Target, the bacterial CRISPR-associated endoribonuclease Cas2: MDLLVAYDVETVTPEGQRRLRRVARICEAYGHRVQESVFVVVCRETDKVRFVAALQEVIDPTQDSVRIYRLPAYALNDVEHLGKSRPVDPRGALVI

Starting nanobody: QLQLVESGGGLVQAGGSMRLSCAASGTFDILTMGWHRQAPGKQRELVAKIVIGRAFYDDSVKGRFTISRDNTKNTVYLQMNSLKVEDTAVYYCAARLRSDPGDRYWGQGTQVTVSS

The two are predicted to dock like this:
């Protein structure tokens, strides 16, 4: 399944900056960055459980938020891009 | 412990092609495999990765490089075409295990040198 993950981590403090880096590292393990705080995540159902648990362990629920949207099939292949390129191309080669 | 062994690097003329390979040891359940590179005096940066059969590329290599993975051999490949002098770097294979996706394992690196 494909997920869109958008997060907002409080970064005023050094602790918040550490949480931001850890959130990004978890998201990079399961997916790829499409915007500063937005990732596409590729996972199976069991991977999603581990992914969510890892994020819950890192965030401060009083200061941080994470939104996880399940994308319909084909959403990553049907992307309109405006402006400057980022390092992610969802139309990349598929590997079986 | 997971070990990654790169091969295929070397010297190539600008405009040429080269294929890198990285084999993972053992029977580990690998979530992610990919390639990073480090040019002299620069930080190591992502080139391409595969996450559960989905390929992702840095913009600087998009259209020129193709990443692929053979899950039966736990091997990842990087086909590099239309090479530029700017592609000169040490290329590192990277992997993340499903059991501990927060930790990244690295190969020893392989030198790719593109001469004009």
């Amino acid at each position: 399944m494909d997920l869109l993950v958008a997060y907002d981590v409080e970064t005023v403090t050094p602790e918040g900056q550490r949480r931001l880096r850890r959130v990004a590292r978890i998201c990079e393990a399961y997916g790829h960055r499409v915007q500063e705080s937005v990732f596409v995540v590729v996972c199976r159902e069991t991977d999603k459980v581990r992914f969510v648990a890892a994020l819950q362990e890192v965030i401060d629920p009083t200061q941080d938020s994470v939104r996880i949207y399940r994308l319909p099939a084909y959403a990553l292949n049907d992307v309109e891009h405006l402006g400057k390129s980022r390092p992610v191309d969802p139309r990349g080669a598929l590997v079986i | 412990q997971l070990q990654l062994v790169e091969s295929g690097g070397g010297l190539v003329q600008a405009g040429g092609s080269m294929r890198l390979s990285c084999a993972a040891s053992g029977t580990f359940d690998i979530l992610t495999m990919g390639w990073h590179r480090q040019a002299p005096g620069k930080q190591r940066e992502l080139v391409a990765k595969i996450v559960i059969g989905r390929a992702f590329y840095d913009d600087s290599v998009k259209g020129r490089f193709t990443i692929s993975r053979d899950n039966t051999k736990n091997t990842v490949y990087l086909q590099m075409n239309s090479l530029k002098v700017e592609d000169t770097a040490v290329y590192y294979c990277a992997a993340r295990l499903r059991s501990d996706p927060g930790d990244r394992y690295w190969g020893q690196g392989t030198q790719v040198t593109v001469s004009s």

The site spans the target's helical E28, A29 and Y30, strand residues D2, G31, H32 and V42, and a charged cluster of R44, D47 and R50. The binder's CDR2 covers the strands, CDR1 and CDR3 meet A29 and Y30, and CDR3 reaches the cluster. Numbering is sequential along each chain and follows no antibody scheme.

All structures and binding effects here are computed predictions, not laboratory measurements. Each round makes swaps in the best design so far, the template, and is compared with it.

In round 1, variant K49L with R54H is predicted to lower affinity sharply. Binder K49 hydrogen-bonds to the backbone of target E28 and G31 and rests against H32, while binder R54 forms a salt bridge with target D2. Leucine cannot donate those bonds and histidine is mostly uncharged, so either loss could matter, but the variant has no reliable pose to inspect.

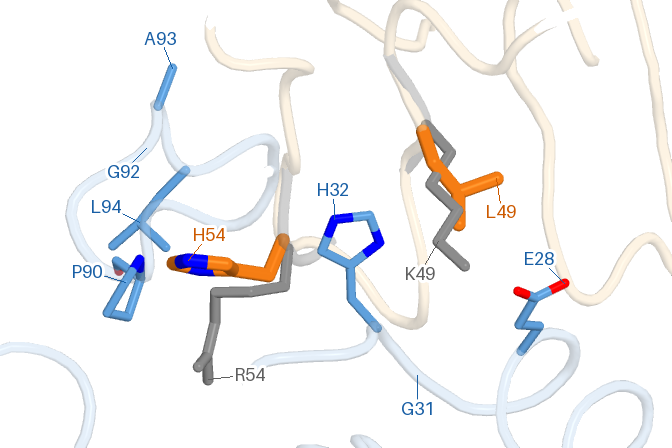
K49L and R54H overlaid on the template's pose near target E28, G31 and H32, with old side chains gray, new ones orange and target residues blue. The close-ups each come from a single predicted structure, whose polar contacts are dashed; the description keeps to bonds found in a majority of the models.

Upon R54Y with S99W in round 2, the modelled complex forms far less readily. Tyrosine removes the charge paired with target D2, and tryptophan adds bulk where binder S99 only grazes target R50. The variant cannot be placed with confidence, and the two effects cannot be separated.

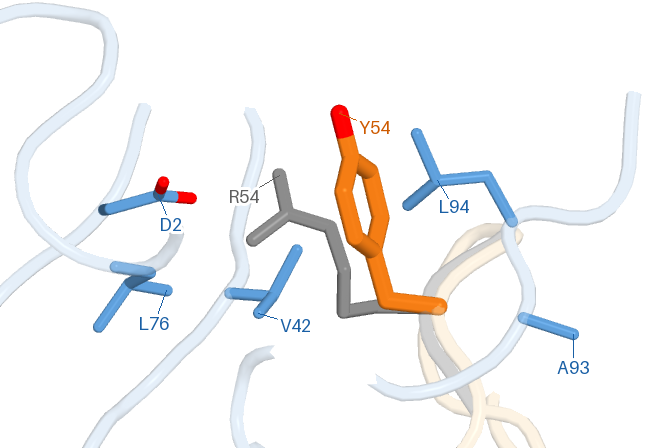
R54Y overlaid on the template's pose near target D2, V42 and L76.

Round 3 concerns S99R, and predicted binding holds. Like serine, arginine hardly reaches target R50, which may explain why the like charge is tolerated. Binder F56 adds contact with target V40, but the template stays.

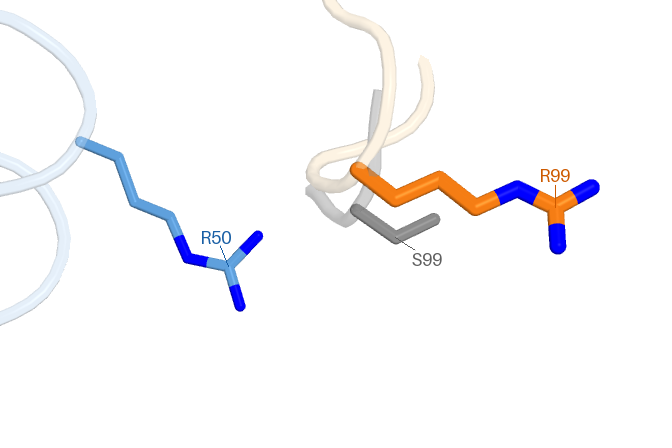
S99R beside target R50.

For Y57I with R96K in round 4, computed binding deteriorates. In the template, binder Y57 brushes target H32, P87 and V88, and binder R96 lies against target A29. Lysine keeps the charge with a different shape, but without a dependable pose the cause remains open.

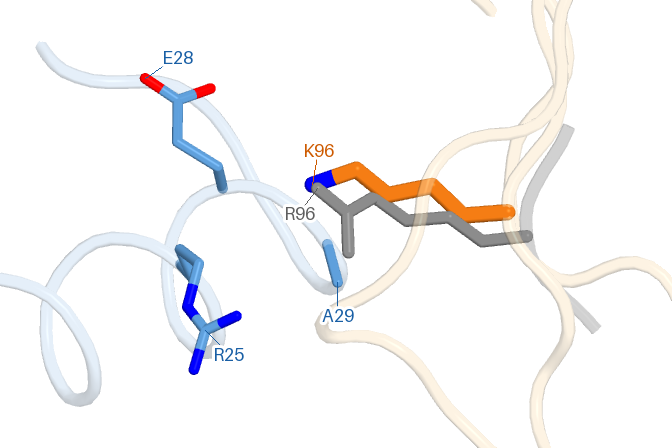
R96K near target R25, E28 and A29.

In round 5, the R98Y and P101V variant's predicted grip is no tighter or looser than before. In a shifted pose, binder Y98 trades the salt bridge to target D47 for a hydrogen bond, leans on R50 and removes a positive charge near R44. Binder V101 extends proline's contact with target Y30 to I26 and A29. Gains and losses may cancel, and neither swap is kept.

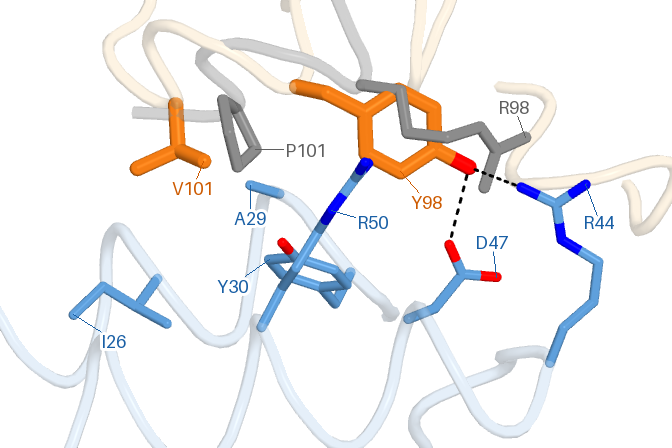
R98Y and P101V with target I26, A29, Y30, R44, D47 and R50.

Round 6 makes S99D, which leaves expected affinity about unchanged. The pose moves and aspartate forms a salt bridge with target R50. The pairing may only repay the cost of stripping water from the charges, and the swap is not kept.

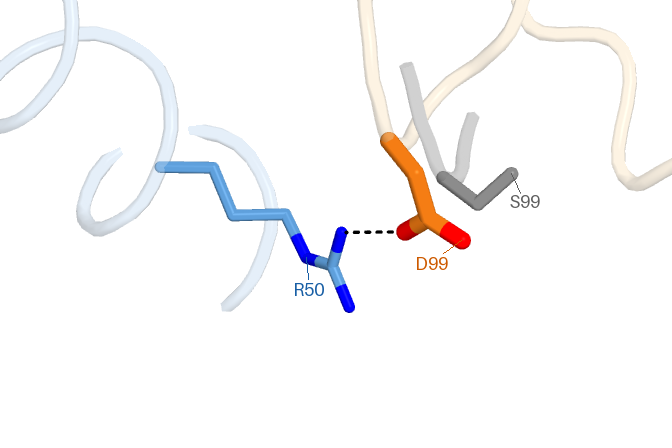
S99D beside target R50.

In round 7, variant K49L with R98N is predicted to be strongly affinity-lowering. It gives up the amine that bonds to the target backbone and the charge that pairs with target D47, and no trustworthy pose emerges. Both K49L variants fare badly, suggesting that the lysine matters, though neither isolates it.

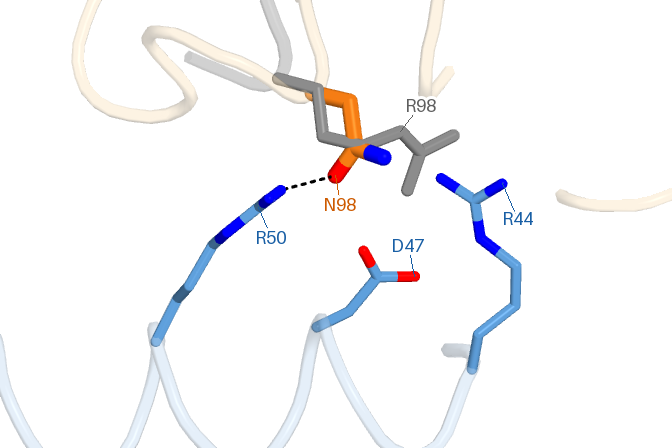
R98N near target R44, D47 and R50.

Upon I52N with G53S in round 8, the modelled complex forms more readily. Binder I52 lies against target V42 and C43, whereas asparagine keeps the V42 contact and hydrogen-bonds to its backbone and to D47. Binder S53 just reaches target V42, where glycine has no steady contact. Binder D29 gains a salt bridge with target R44, while binder K49 loses its bond to target E28. A polar amide plausibly suits this strand edge, but neither swap can be credited alone. Both enter the template.

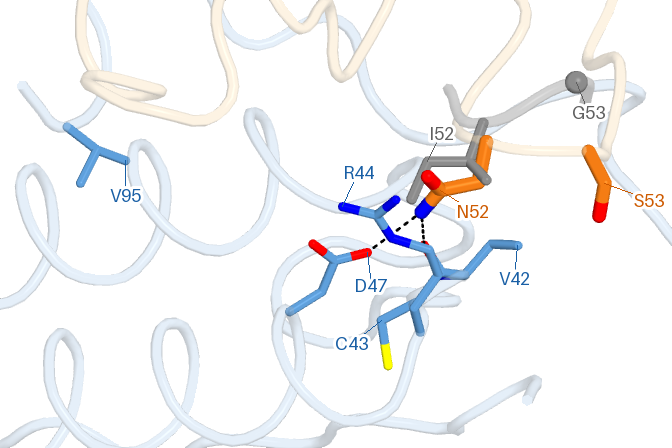
I52N and G53S with target V42, C43, R44 and D47.

Round 9 concerns N52G, and predicted binding holds. Glycine loses asparagine's hydrogen bonds and only skims target V42, while in the shifted pose binder R54 bonds to target N77. Asparagine's bonds therefore seem dispensable or replaceable, although the template retains N52.

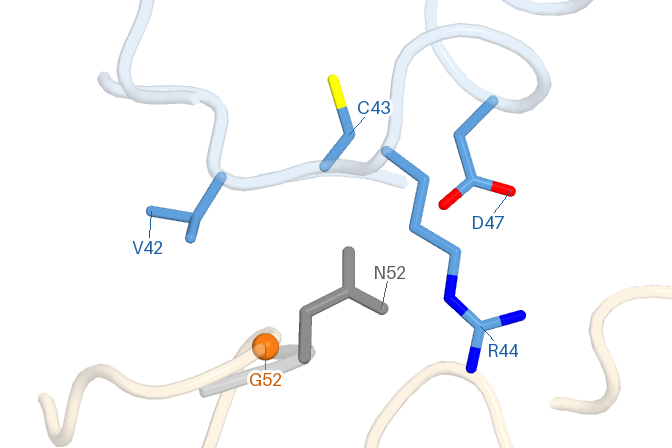
N52G near target V42, C43, R44 and D47.

For N52Q with R98Q in round 10, computed binding deteriorates greatly. The pose shifts and both glutamines make only glancing contact. Position 52 loses its hydrogen bonds, and the salt bridges to target D47 and R44 disappear. Since glycine is tolerated at 52, glutamine's extra length or the loss of binder R98 is a likelier cause than the missing hydrogen bonds.

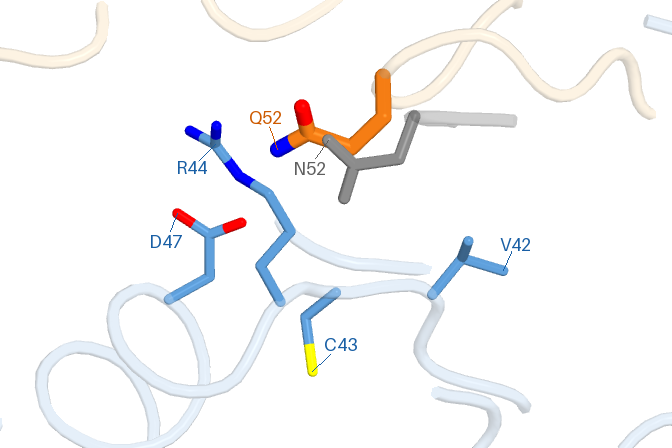
N52Q near target V42, C43, R44 and D47.

In round 11, the R98H variant's predicted grip is looser than before. In an altered pose, histidine hydrogen-bonds to target R44, D47 and the R50 backbone. In this template, those bonds apparently do not make up for arginine's salt bridge with D47, even though arginine sits near the like-charged R44.

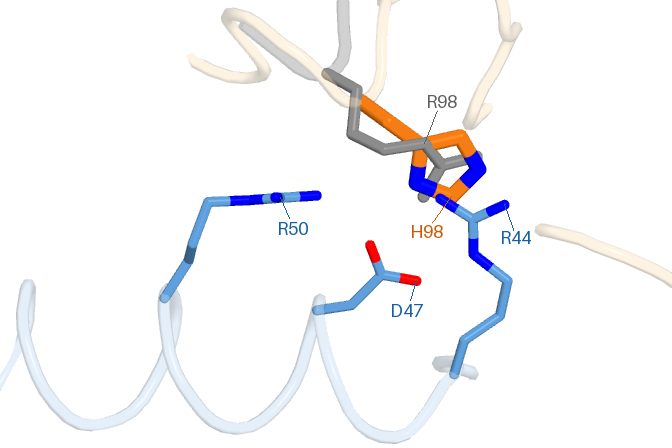
R98H with target R44, D47 and R50.

Round 12 makes L31I and R98G, which together lower expected affinity. Binder I31 touches target Y30 as leucine does. Glycine bonds to Y30 through its backbone but abandons target R44 and D47, and the binder moves, pairing its D29 with target R50. The missing arginine is the likelier cause, given round 11.

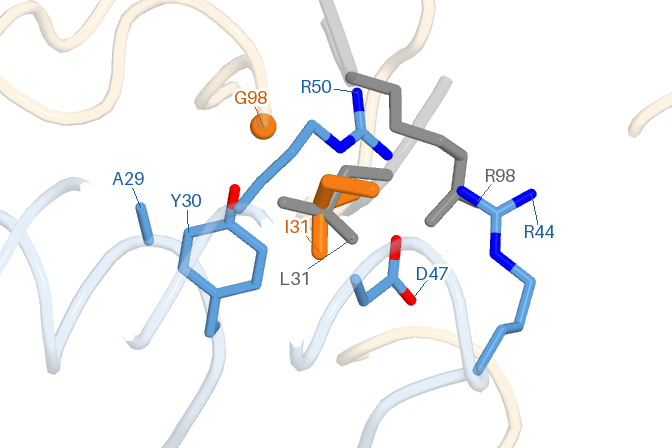
L31I and R98G with target A29, Y30, R44, D47 and R50.

In round 13, variant F56L with R96I is predicted to be affinity-lowering. Binder F56 covers target H32, V40 and V42, but leucine meets only G31 in the shifted pose. Binder I96 preserves the contact with target A29, while binder K49 leaves target H32. The broad aromatic ring may fit the strand surface better than leucine does.

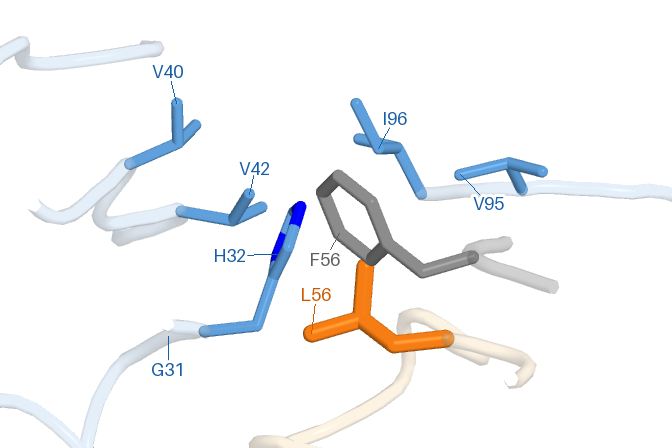
F56L near target G31, H32, V40 and V42.

Upon P101G in round 14, the modelled complex forms less readily. Proline sits against target Y30, whereas glycine scarcely reaches A29 and Y30. The pose moves and binder D29 parts from target R44. Lost nonpolar contact and a more flexible CDR3 could both contribute.

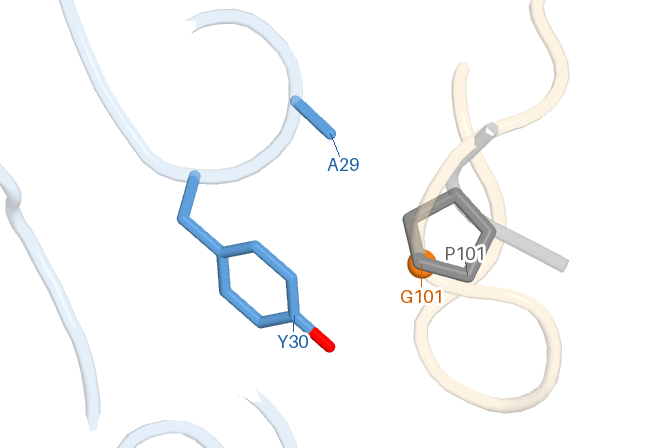
P101G beside target A29 and Y30.

Round 15 concerns V51E, and predicted binding worsens greatly. Binder V51 nestles among target Y30, G31 and V42. The variant has no reliable pose, but burying a carboxylate in this largely nonpolar spot is probably costly.

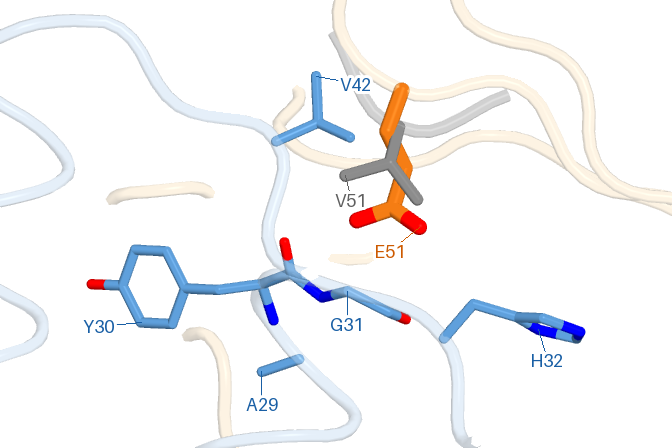
V51E overlaid on the template's pose near target Y30, G31 and V42.

For A55F with G102L in round 16, computed binding improves. Neither original residue has a steady target contact. In the shifted pose, binder L102 lies against target I26 and hydrogen-bonds through its backbone to target R25, while binder F55 still makes no steady contact. Added nonpolar coverage of the helix is a plausible reason, though an indirect effect of F55 cannot be excluded. Both swaps join the template.

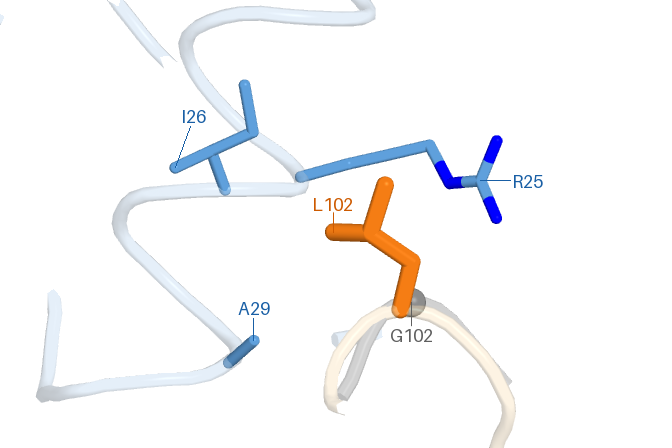
G102L with target R25, I26 and A29.

In round 17, the P101R variant's predicted grip is looser than before. Arginine finds no steady partner, although binder L102 now reaches target A29 and Y30. Together with the glycine and valine variants, this suggests that position 101 suits a compact nonpolar side chain against Y30.

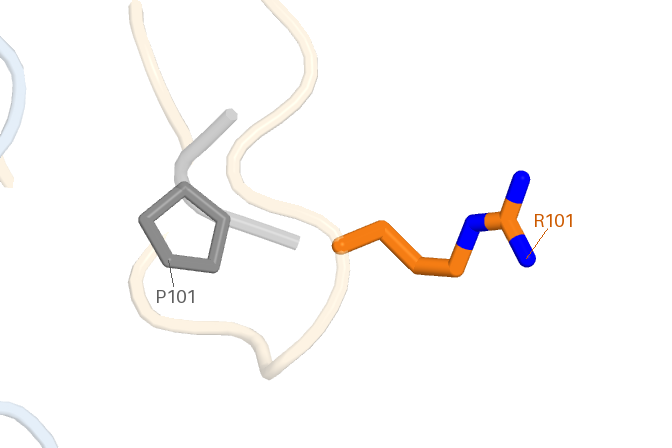
P101R with the old binder overlaid on the new pose and no target residue near enough to draw.

Round 18 makes R96I, which raises expected affinity, and the swap is carried forward. Both side chains contact target A29, but the pose adjusts. Binder L31 gains contact with A29, and binder T32 and K49 bond to the backbone of target A29 and E28, respectively, while binder D29 loses its salt bridge to target R44. A shorter, uncharged side chain may let the binder settle onto the helix. This also points to F56L as the liability in round 13, although the templates differ.

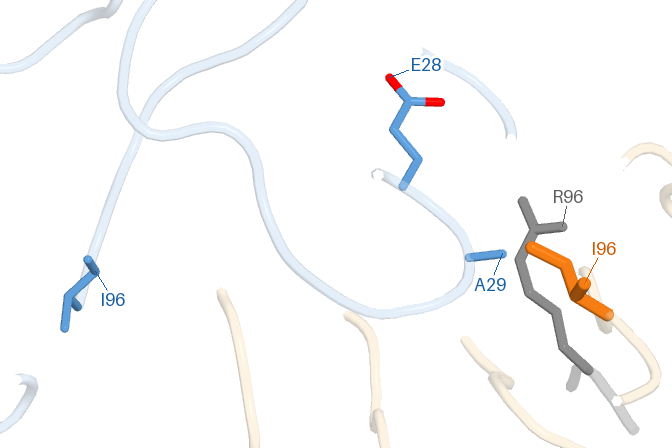
Binder swap R96I near target E28 and A29.

In round 19, variant L102F with D103Y is predicted to lower affinity sharply. Binder L102 fits against target R22, R25 and I26, and binder D103 lightly touches R25. Two aromatic rings may crowd the helix, or the negative charge may be missed, but no dependable pose is available to decide.

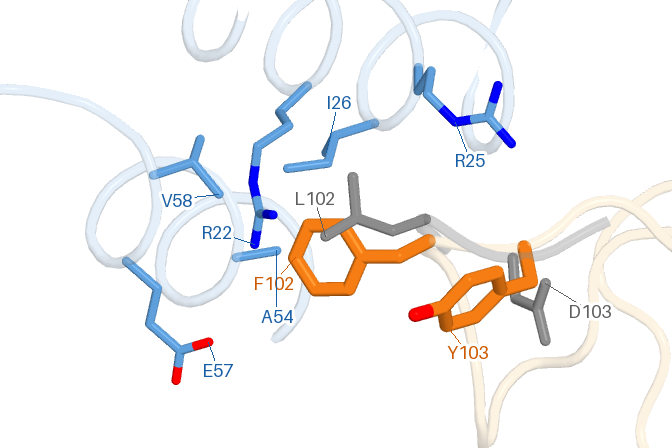
L102F and D103Y overlaid on the template's pose near target R22, R25 and I26.

The best design is the round 18 template, carrying I52N, G53S, A55F, R96I and G102L. It is predicted to bind far better than the starting nanobody, with moderate confidence in the modelled interface.

Final nanobody: QLQLVESGGGLVQAGGSMRLSCAASGTFDILTMGWHRQAPGKQRELVAKIVNSRFFYDDSVKGRFTISRDNTKNTVYLQMNSLKVEDTAVYYCAAILRSDPLDRYWGQGTQVTVSS

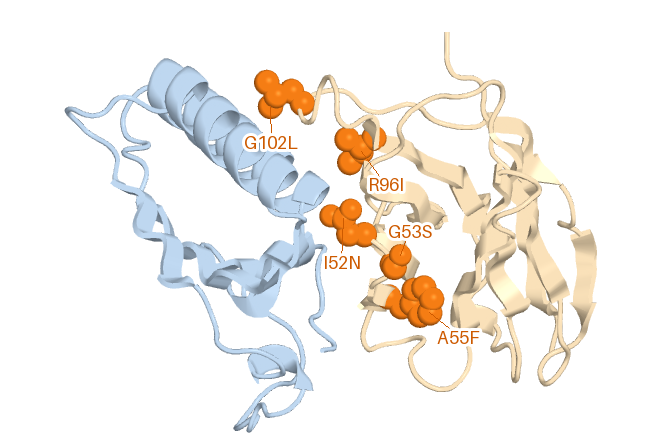
The final complex, with the target pale blue, the binder pale orange and side chains that differ from the start as orange spheres.

Against this target, the predictions favor nonpolar side chains of modest size along the R22 to Y30 stretch, supplied by binder L31, I96, P101 and L102. Over the target's strands, they favor a small hydrophobic residue at binder position 51 and probably an aromatic ring at 56. Binder R98 is preferred opposite target D47. Binder K49, bonded to the target backbone, and R54, paired with target D2, also appear worth keeping, though the evidence comes only from paired swaps. Binder position 52 accepts asparagine or glycine alongside S53, and position 99 takes either charge without benefit.

The predictions disfavor a negative charge at binder position 51, glycine or arginine at 101, histidine at 98, and aromatic residues at both 102 and 103. They also caution against treating a new hydrogen bond or salt bridge as an improvement in itself.